# A nanobody against UPF0102 protein DRP50_02885

This page follows one nanobody (VHH) as mutations are tried against the bacterial protein UPF0102 DRP50_02885. Each trial starts from the incumbent, the best design so far. Nothing here has been tested at the bench: structures and outcomes alike are computed by a model, and whether any design really binds is unknown.

## Sequences and site

Target: MERNTSSKGKKAEDIAVRYLKSKGYKILDRNYRRRFGEIDVIAVRKKILVFIEVKYRKDTKWGYPFEAVDSDKIRKMELTANAYISNHTLRVKGYRFDVISIIGDESITHMRDVYR

Starting nanobody: QVQLVESGGGLVQAGGSLRLSCAASGSTVSNLIVGWYRQAPGKQRELVAVIVRSSYTYYADSVEGRSTISSDNAKNTVYLQLSSLKPEDTAVYYCNAEPLGAPSGSDEDDYWGQGTQVTVSS

Structure prediction before any mutation:
């Protein structure tokens, strides 16, 4: 089944994209899917390729929906990222994974390099 | 139209080895993401290994350290070498191919082979 089919997930992703653009990121793709994984937003800034997961939270007071580190999930995300890299000619110095959390309509938390 | 034909399955004793083959036609394997999946009776199909453009490989925890995925571009074939086989490796093994250029967000851009049975006796 497809991820982010809810209107709130789509709205959060749009907010994240506007935020990224305002910070100088160039958006390369959205909702990049393979059988083994999905990446919500792919962007580049300062020759660093960034694969971004977007999360929506309703509450102003949130506990981290910290997933226990699942090494298989991380490896599948890297597989999906490498599938993207293999199909594109990119002049980049490296890549990383970020999380953007949207809280309500206004608060944005951008966590950089979260799986290193 | 990509077609995939698996071969190399069979009955093998625990501790043995098998090499599964996935012969592709309709596209070159260098333009594909080729994955091996398996499905044991009563279980969901699970990912085993993937090779991307003959360079990047992925292995599930269950086979890490005892499997090797590789390609032979001249034969347009992807191989999965399994060693130190265990009875829990018993399953139908399926080859899957996804075109590298498939549109983002497409749910049915992949191709499946017919499957090959692997049975590991204790």
């Amino acid at each position: 089944m497809e991820r982010n089919t809810s209107s709130k997930g789509k709205k959060a992703e749009d907010i994240a994209v506007r935020y990224l653009k305002s910070k100088g990121y160039k958006i390369l793709d959205r909702n990049y899917r393979r059988r083994f994984g999905e990446i919500d937003v792919i962007a580049v800034r300062k020759k660093i390729l960034v694969f971004i997961e977007v999360k929506y939270r309703k509450d102003t007071k949130w506990g981290y929906p910290f997933e226990a580190v699942d090494s298989d999930k991380i490896r599948k995300m890297e597989l999906t990222a490498n599938a993207y890299i293999s199909n594109h000619t990119l002049r980049v110095k490296g890549y990383r994974f970020d999380v953007i959390s949207i809280i309500g309509d206004e608060s944005i938390t951008h966590m950089r390099d979260v799986y290193r | 139209q990509v077609q995939l034909v698996e071969s190399g399955g069979g009955l093998v004793q625990a501790g043995g080895s098998l090499r599964l083959s996935c012969a592709a036609s309709g596209s070159t394997v260098s333009n594909l993401i080729v994955g091996w999946y398996r499905q044991a009776p009563g279980k969901q199909r699970e990912l085993v290994a993937v090779i991307v453009r003959s360079s990047y490989t992925y292995y599930a925890d269950s086979v890490e350290g005892r499997s090797t995925i590789s390609s032979d571009n001249a034969k347009n074939t992807v191989y999965l070498q399994l060693s130190s086989l265990k009875p829990e490796d018993t399953a139908v093994y399926y080859c899957n191919a996804e075109p590298l250029g498939a549109p983002s967000g497409s749910d049915e851009d992949d191709y499946w082979g017919q499957g090959t049975q692997v049975t590991v006796s204790s």

Numbering runs sequentially along each chain, so nanobody positions do not follow an antibody scheme.

In the starting model, the binder covers two neighbouring surfaces of the target. One is a helix that presents Asp72, Arg75, Lys76, Leu79, Asn82, Ser86 and Asn87. The other is a strand and the loops beside it, with Asn31, Tyr32, Arg34, Arg35 and Phe36. The site is therefore rich in positive charge, with a small greasy patch around Leu79 and Phe36. Binder CDR2 lies mostly over the helix. CDR3 reaches the arginine-rich strand and the far end of the helix, while Ile33 of CDR1 rests on Arg34 and Phe36.

## CDR2 over the helix

Trial 1 combines p.Val52Pro, p.Tyr58Val, p.Tyr59Val and p.Asp110Met. In the incumbent, Val52 lightly touches target Leu79, Ala83 and Ser86. Tyr58 hydrogen-bonds to Asp72 and lies against Arg75, Lys76 and Leu79. Tyr59 brushes Arg75, and Asp110, in CDR3, forms a salt bridge with Arg35. If the binder is given these four mutations, it will likely bind the target much worse, so the incumbent stays. The model finds no trustworthy placement, so the new contacts cannot be read. Losing the polar group of Tyr58 and the charge of Asp110 may both matter, but the trial cannot separate the four changes.

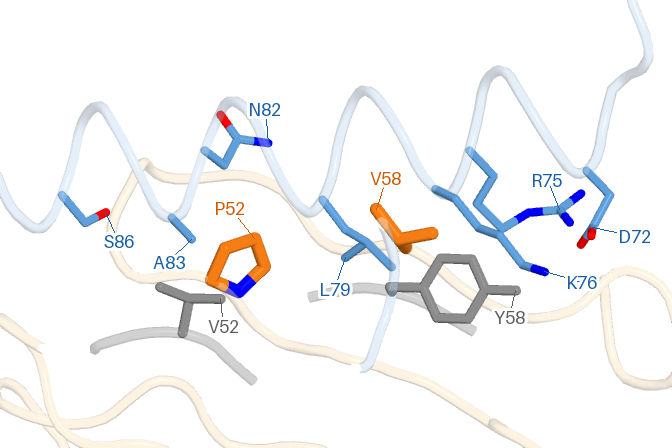
Close-up of p.Val52Pro and p.Tyr58Val, with the old side chains gray, the new ones orange and target residues Asp72, Arg75, Lys76, Leu79, Asn82, Ala83 and Ser86 blue. These views use one predicted model apiece and draw its polar contacts as dashes; only those that persist from model to model count as bonds in the text.

Trial 2 makes p.Val52Gln alone. Val52 is the small greasy residue that lightly touches target Leu79, Ala83 and Ser86. With p.Val52Gln, this binder is predicted to grip the target much worse, and the incumbent is kept. No reliable pose emerges. A likely reason is that glutamine brings a polar group to a spot beside nonpolar Leu79 and Ala83.

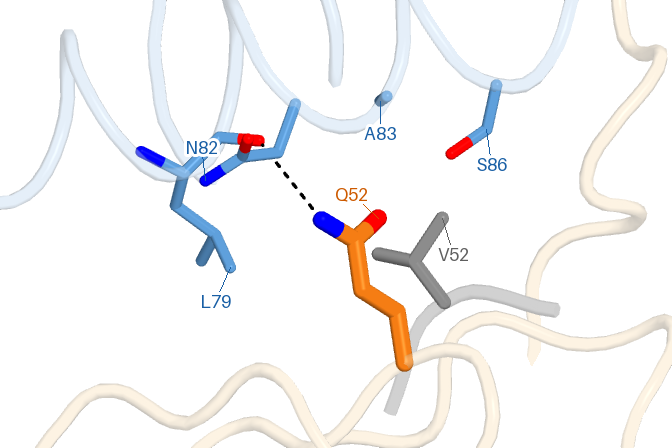
Close-up of p.Val52Gln beside target residues Leu79, Asn82, Ala83 and Ser86.

Trial 3 makes p.Tyr56Glu. Tyr56 lies against target Leu79 and Asn82. Carrying p.Tyr56Glu, the binder is expected to attach to the target far less firmly, and the mutation is dropped. The model cannot place the variant with confidence. Glutamate puts a negative charge where an aromatic ring covered a greasy leucine, which probably costs more than it returns.

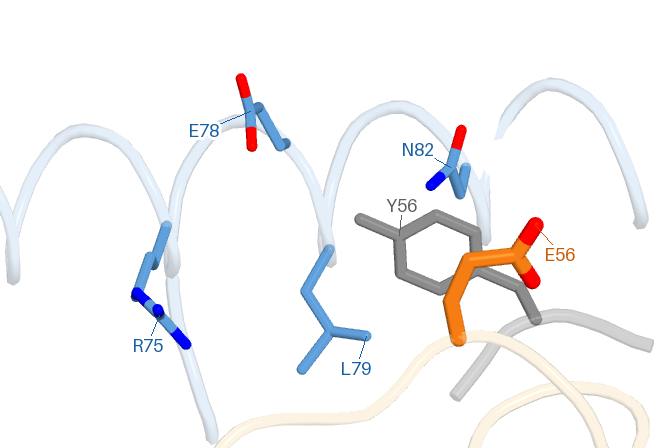
Close-up of p.Tyr56Glu with target residues Arg75, Glu78, Leu79 and Asn82.

## The CDR3 loop

Trial 4 makes p.Gly101Met. Gly101 sits in CDR3 and only grazes target Asn87. If the binder is given p.Gly101Met, it will likely bind the target much worse, and the incumbent remains. The modelled pose is too uncertain to show new contacts. Methionine is far larger than glycine, so crowding at this close-fitting point is a plausible cause.

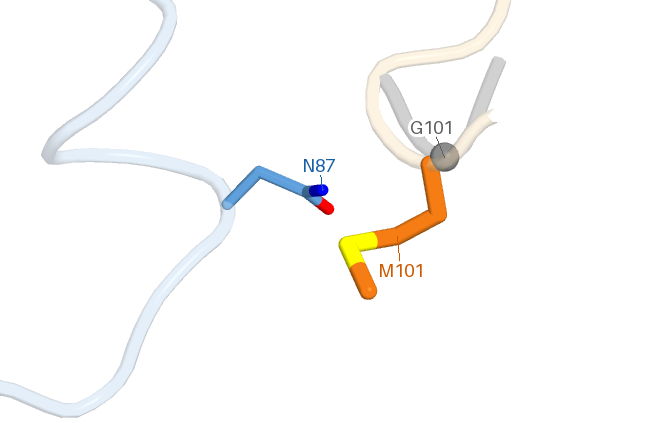
Close-up of p.Gly101Met, laid onto the earlier design's pose, with target residue Asn87.

Trial 5 makes p.Gly105Phe. Gly105 has little to do in the incumbent beyond a slight touch on target Arg33. With p.Gly105Phe, this binder is predicted to grip the target better, and it becomes the new incumbent. Phe105 now lies against Arg33, Arg34 and Arg35, and its backbone hydrogen-bonds with the backbone of Arg33. Elsewhere, binder Leu100 gains contact with Ala83. A flat aromatic ring can stack well on arginine side chains, which probably explains much of the gain.

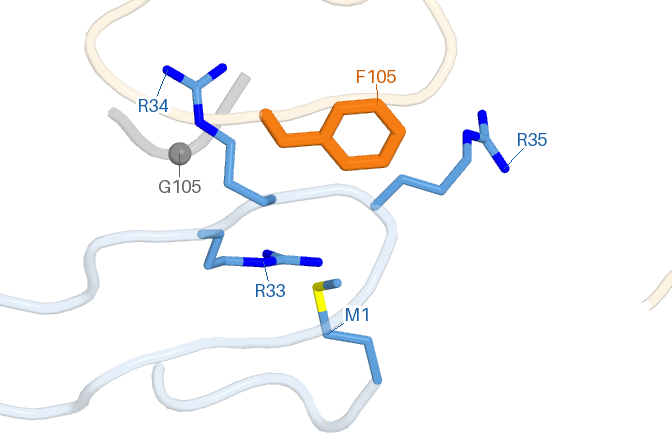
Close-up of p.Gly105Phe, with the old binder laid onto the new pose and target residues Met1, Arg33, Arg34 and Arg35.

Trial 6 makes p.Pro103Val. Pro103 skims target Tyr32 at the margin of the interface. Carrying p.Pro103Val, the binder is predicted to attach to the target with about equal firmness, so the incumbent stays. Val103 makes the same faint contact with Tyr32, although Leu100 loses its hold on Ala83. With so little contact at position 103, swapping one small nonpolar residue for another probably changes little.

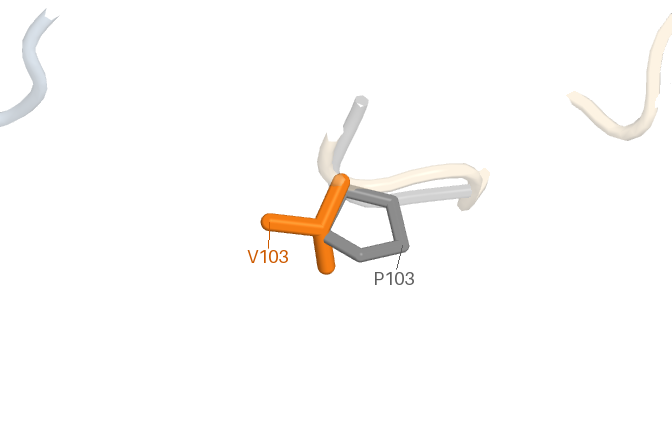
Close-up of p.Pro103Val, where no target residue is near enough to be drawn.

## CDR2 and CDR3 side by side

Trial 7 combines p.Arg53Asn, p.Tyr56Leu, p.Glu98Val and p.Leu100Ile. The side chain of Arg53 hydrogen-bonds to the backbone of target Ser86, and Tyr56 covers Leu79 and Asn82. Glu98 forms a salt bridge with Arg34 and also holds Arg35, partly through a hydrogen bond to its backbone. Leu100 nestles against Ala83, Ser86 and Asn87. If the binder is given this set, it will likely bind the target much worse, and none of it is carried forward. The model offers no dependable pose. Removing the negative charge of Glu98 beside two arginines is a reasonable suspect, though the four effects remain tangled.

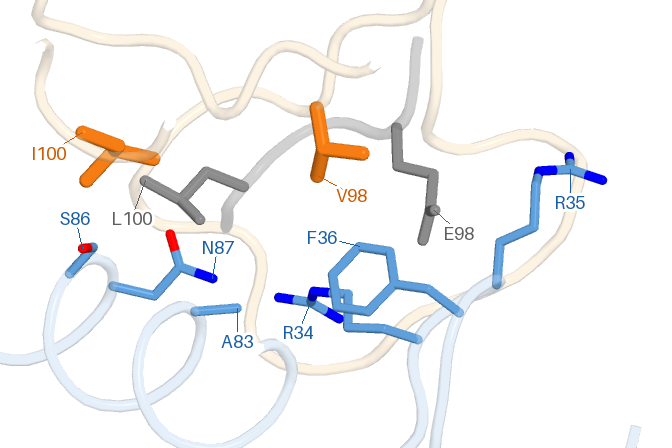
Close-up of p.Glu98Val and p.Leu100Ile with target residues Arg34, Arg35, Phe36, Ala83, Ser86 and Asn87.

Trial 8 makes p.Tyr58Arg. Tyr58 hydrogen-bonds to target Asp72 and covers Arg75, Lys76 and Leu79. With p.Tyr58Arg, this binder is predicted to grip the target far worse, and Tyr58 is retained. No firm placement results. Although Asp72 is close, the new positive charge also faces Arg75 and Lys76, and repulsion from them is the likely problem.

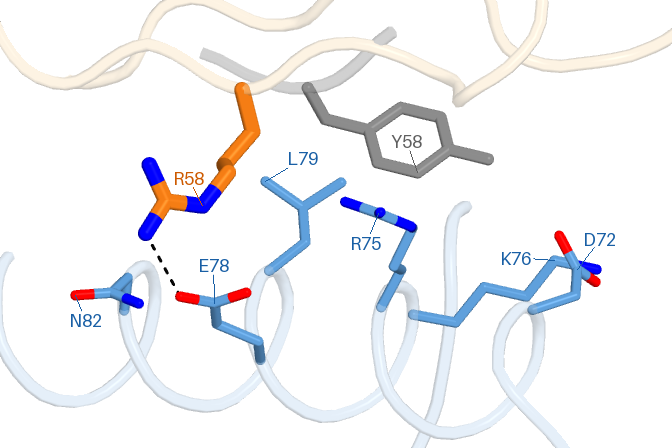
Close-up of p.Tyr58Arg with target residues Asp72, Arg75, Lys76, Glu78, Leu79 and Asn82.

## CDR3 along the arginine strand

Trial 9 makes p.Ser104Thr. The side chain of Ser104 hydrogen-bonds to the backbone of target Asn31. Carrying p.Ser104Thr, the binder is expected to attach to the target more firmly, and it becomes the incumbent. Position 104 now hydrogen-bonds to Arg34 through its own backbone instead. Glu98 shifts too, resting on Arg34 rather than Arg35. The extra methyl group of threonine may favor this arrangement of the loop, but the contacts alone do not prove it.

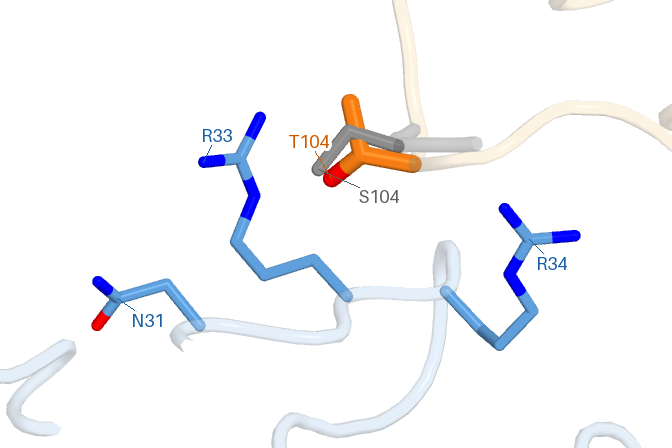
Close-up of p.Ser104Thr with target residues Asn31, Arg33 and Arg34.

Trial 10 makes p.Asp110Gly. Asp110 forms a salt bridge with target Arg35. If the binder is given p.Asp110Gly, it will likely bind the target worse, so Asp110 stays. Gly110 has no lasting contact with the target. Glu98 picks up a salt bridge with Arg35 but no longer rests on Arg34. One negative charge is gone from an arginine-rich area, and Glu98 seems unable to make up for it fully.

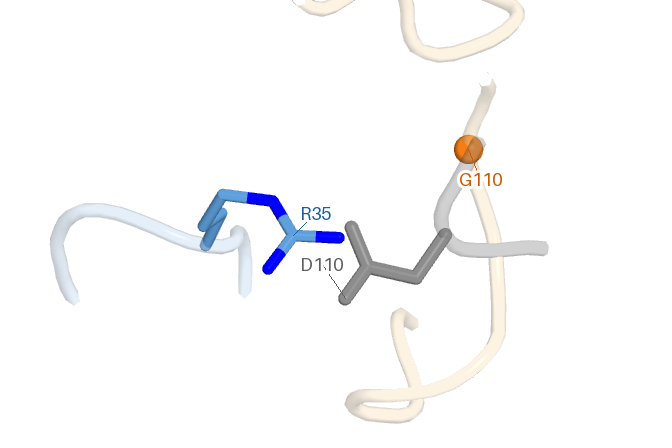
Close-up of p.Asp110Gly with target residue Arg35.

Trial 11 makes p.Gly101Ser. Gly101 still only grazes target Asn87. With p.Gly101Ser, this binder is predicted to grip the target about the same, and the incumbent is unchanged. Ser101 makes the same light touch. Serine is small, so it probably fits where there is little room to spare.

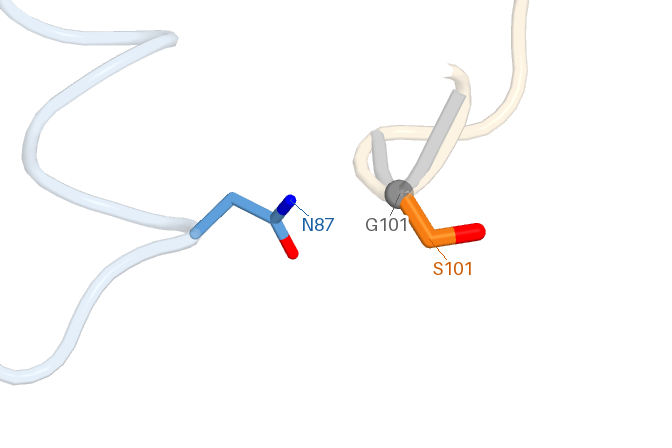
Close-up of p.Gly101Ser with target residue Asn87.

## Tyr56 and its neighbours

Trial 12 makes p.Tyr56Phe. Tyr56 lies against target Leu79 and Asn82. Carrying p.Tyr56Phe, the binder is predicted to attach to the target with about equal firmness, and Tyr56 remains. Phe56 keeps Asn82 but loses steady contact with Leu79, while Tyr58 gains contact with Asp72. The hydroxyl group of Tyr56 therefore appears dispensable.

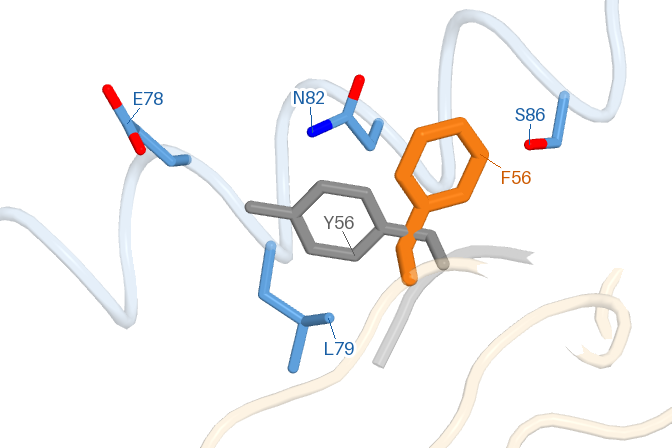
Close-up of p.Tyr56Phe with target residues Glu78, Leu79, Asn82 and Ser86.

Trial 13 combines p.Val50Met, p.Tyr58Asn, p.Gly101Ser and p.Asp110Tyr. Val50 covers target Phe36 and Leu79. Tyr58 bonds to Asp72 and covers Arg75, Lys76 and Leu79. Gly101 grazes Asn87, and Asp110 pairs with Arg35. If the binder is given these mutations, it will likely bind the target much worse, and the incumbent stands. The pose is not reliable enough to interpret. Since p.Gly101Ser alone is predicted to be neutral, suspicion falls on the other three, which include the loss of Asp110's charge, but the trial does not isolate any of them.

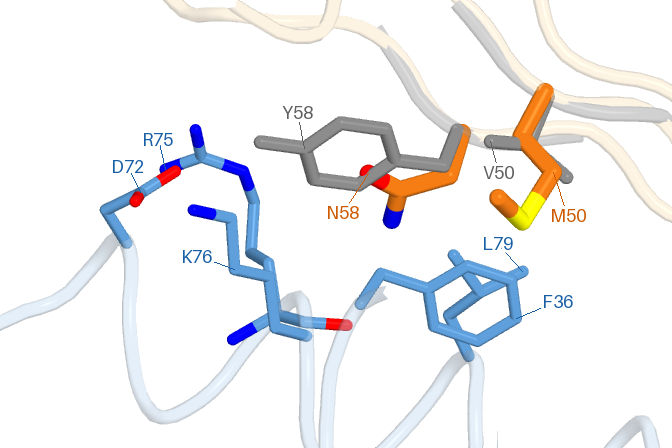
Close-up of p.Val50Met and p.Tyr58Asn, laid onto the earlier design's pose, with target residues Phe36, Asp72, Arg75, Lys76 and Leu79.

## CDR1 and the greasy patch

Trial 14 makes p.Ile33Arg. Ile33 rests on target Arg34 and Phe36. With p.Ile33Arg, this binder is predicted to grip the target much worse, so Ile33 is kept. The model settles on no credible pose. The mutation sets a positive charge next to Arg34, and the two probably repel.

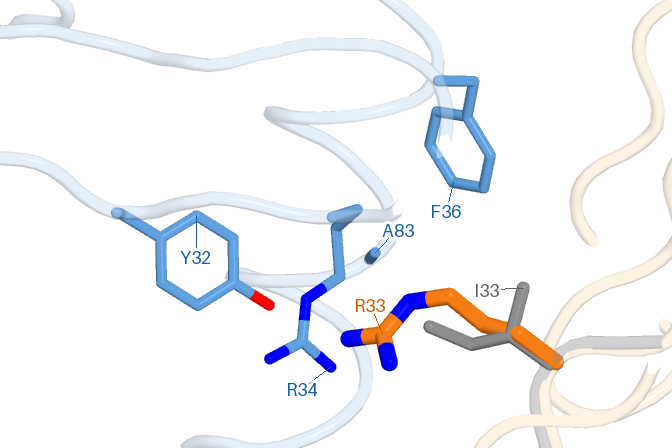
Close-up of p.Ile33Arg, laid onto the earlier design's pose, with target residues Tyr32, Arg34, Phe36 and Ala83.

Trial 15 combines p.Ser30Asn, p.Val52Ile, p.Arg53Lys and p.Gly101Ser. Ser30, in CDR1, has no lasting contact with the target. Val52 lightly touches Leu79, Ala83 and Ser86, the Arg53 side chain bonds to the backbone of Ser86, and Gly101 grazes Asn87. Carrying all four, the binder is expected to attach to the target more firmly, and the whole set enters the new incumbent. Ile52 now sits firmly against Leu79 and Ala83. Lys53 keeps the bond to Ser86 and adds contact with it. Asn30 still makes no steady contact, and Ser101 still only grazes Asn87. Tyr58 gains Asp72, while Tyr56 loses Leu79. The larger greasy side chain of Ile52 may help, but the gain belongs to the set.

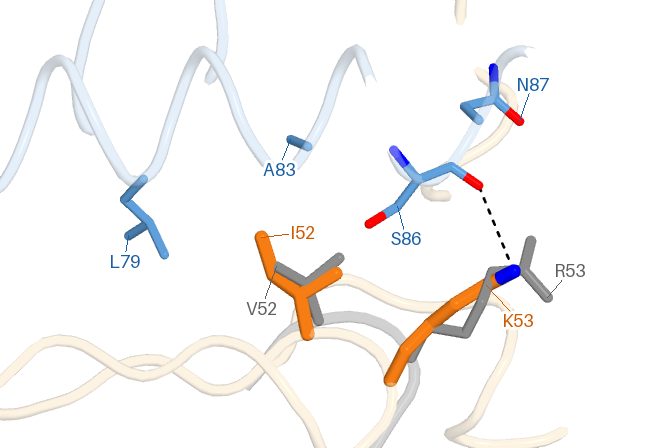
Close-up of p.Val52Ile and p.Arg53Lys with target residues Leu79, Ala83, Ser86 and Asn87.

## CDR3 at both ends

Trial 16 makes p.Thr104Ser, restoring the starting residue in the changed design. The backbone of Thr104 hydrogen-bonds to target Arg34. If the binder is given p.Thr104Ser, it will likely bind the target no differently, and the incumbent stays. Ser104 lightly touches Asn31, Arg33 and Arg34 without the bond, and Glu98 loses its packing on Arg34. The contacts do not explain why these losses appear to cost nothing. The value of threonine may depend on the surrounding mutations.

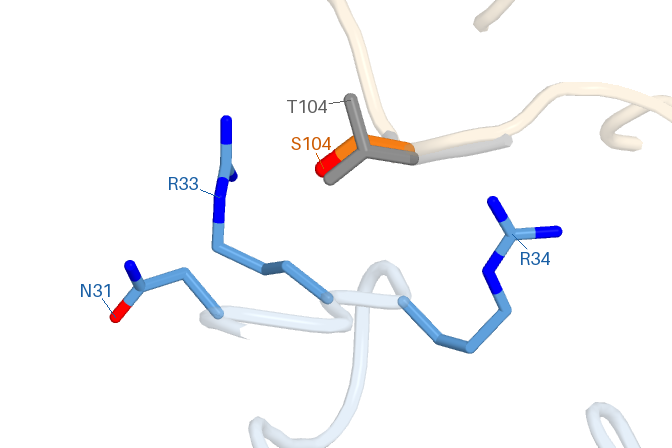
Close-up of p.Thr104Ser with target residues Asn31, Arg33 and Arg34.

Trial 17 makes p.Leu100Tyr. Leu100 lies against target Ala83, Ser86 and Asn87, and its backbone hydrogen-bonds to Asn87. With p.Leu100Tyr, this binder is predicted to grip the target worse, and Leu100 is retained. Tyr100 keeps Ser86, Asn87 and the backbone bond but loses Ala83. Ile33 also loses Arg34, and Tyr58 loses its packing on Asp72. Tyr56 regains Leu79, and binder Glu64 forms a salt bridge with Arg75, yet these gains do not seem to compensate. The bulkier ring probably fits less well beside small Ala83.

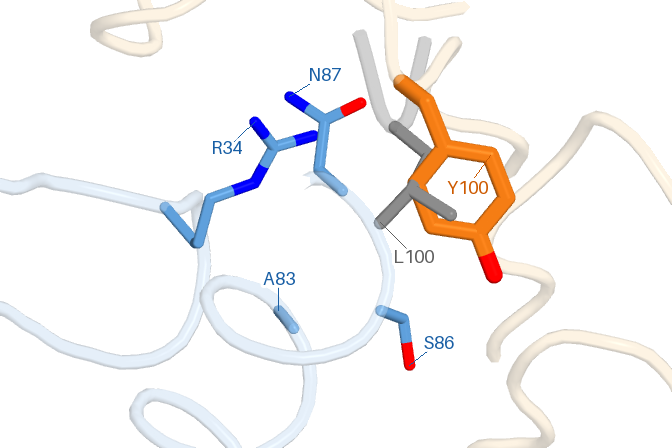
Close-up of p.Leu100Tyr with target residues Arg34, Ala83, Ser86 and Asn87.

## Position 56 in the current design

Trial 18 makes p.Tyr56Ile. Tyr56 now lies against target Asn82 only. Carrying p.Tyr56Ile, the binder is predicted to attach to the target with about equal firmness, so the incumbent keeps Tyr56. Ile56 covers Asn82 as well. An aromatic ring is apparently not essential here.

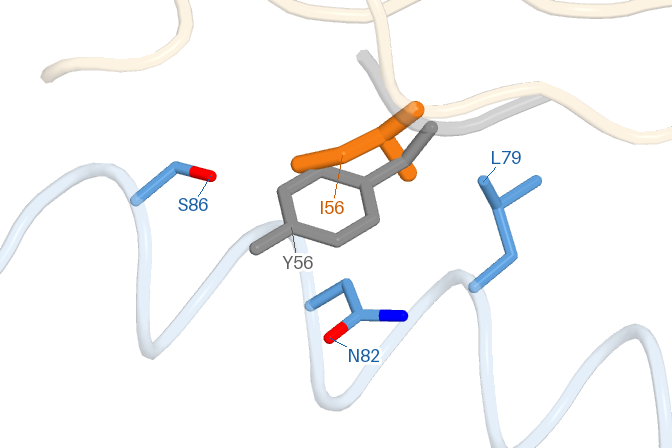
Close-up of p.Tyr56Ile with target residues Leu79, Asn82 and Ser86.

## The final design

The best design overall is the incumbent from trial 15. It carries p.Ser30Asn, p.Val52Ile, p.Arg53Lys, p.Gly101Ser, p.Ser104Thr and p.Gly105Phe, and is predicted to bind far better than the starting nanobody.

Final nanobody: QVQLVESGGGLVQAGGSLRLSCAASGSTVNNLIVGWYRQAPGKQRELVAVIIKSSYTYYADSVEGRSTISSDNAKNTVYLQLSSLKPEDTAVYYCNAEPLSAPTFSDEDDYWGQGTQVTVSS

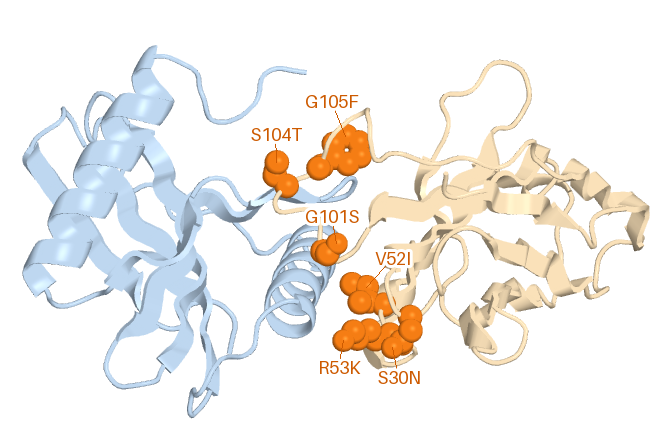
The whole final complex, with the target pale blue, the binder pale orange and the side chains that differ from the start shown as orange spheres.

## What this target wants from a binder

The predictions favor negative charge facing the arginine strand. Asp110 pairs with target Arg35, and removing it alone weakens the predicted binding. Glu98 pairs with Arg34 and looks equally well suited, but its replacement is tested only within a group. An aromatic residue at 105 is also favored, where Phe105 covers Arg33, Arg34 and Arg35.

Over the helix, the predictions favor Tyr58, which joins a polar bond to Asp72 with broad contact. Arginine fails there in the model, while valine and asparagine appear only in losing groups. Position 52 seems to want a greasy side chain: glutamine is predicted to be harmful, and isoleucine appears in a winning group. Lys53 arrives in that same group, so its own share is unknown. Leu100 is preferred to tyrosine beside Ala83, and Ile33 should not become arginine next to Arg34.

Some positions are more forgiving. Position 56 accepts tyrosine, phenylalanine or isoleucine, but not glutamate. Position 101 takes glycine or serine, but not bulky methionine. Position 103 tolerates valine, and threonine at 104 helps in one background but makes no clear difference in another.

In short, the predictions favor acids and an aromatic ring against the arginines, snug greasy contacts near Leu79 and Ala83, and small residues where the loop runs close. They disfavor added positive charge beside the target's own, and polar or charged groups pressed against its greasy patch.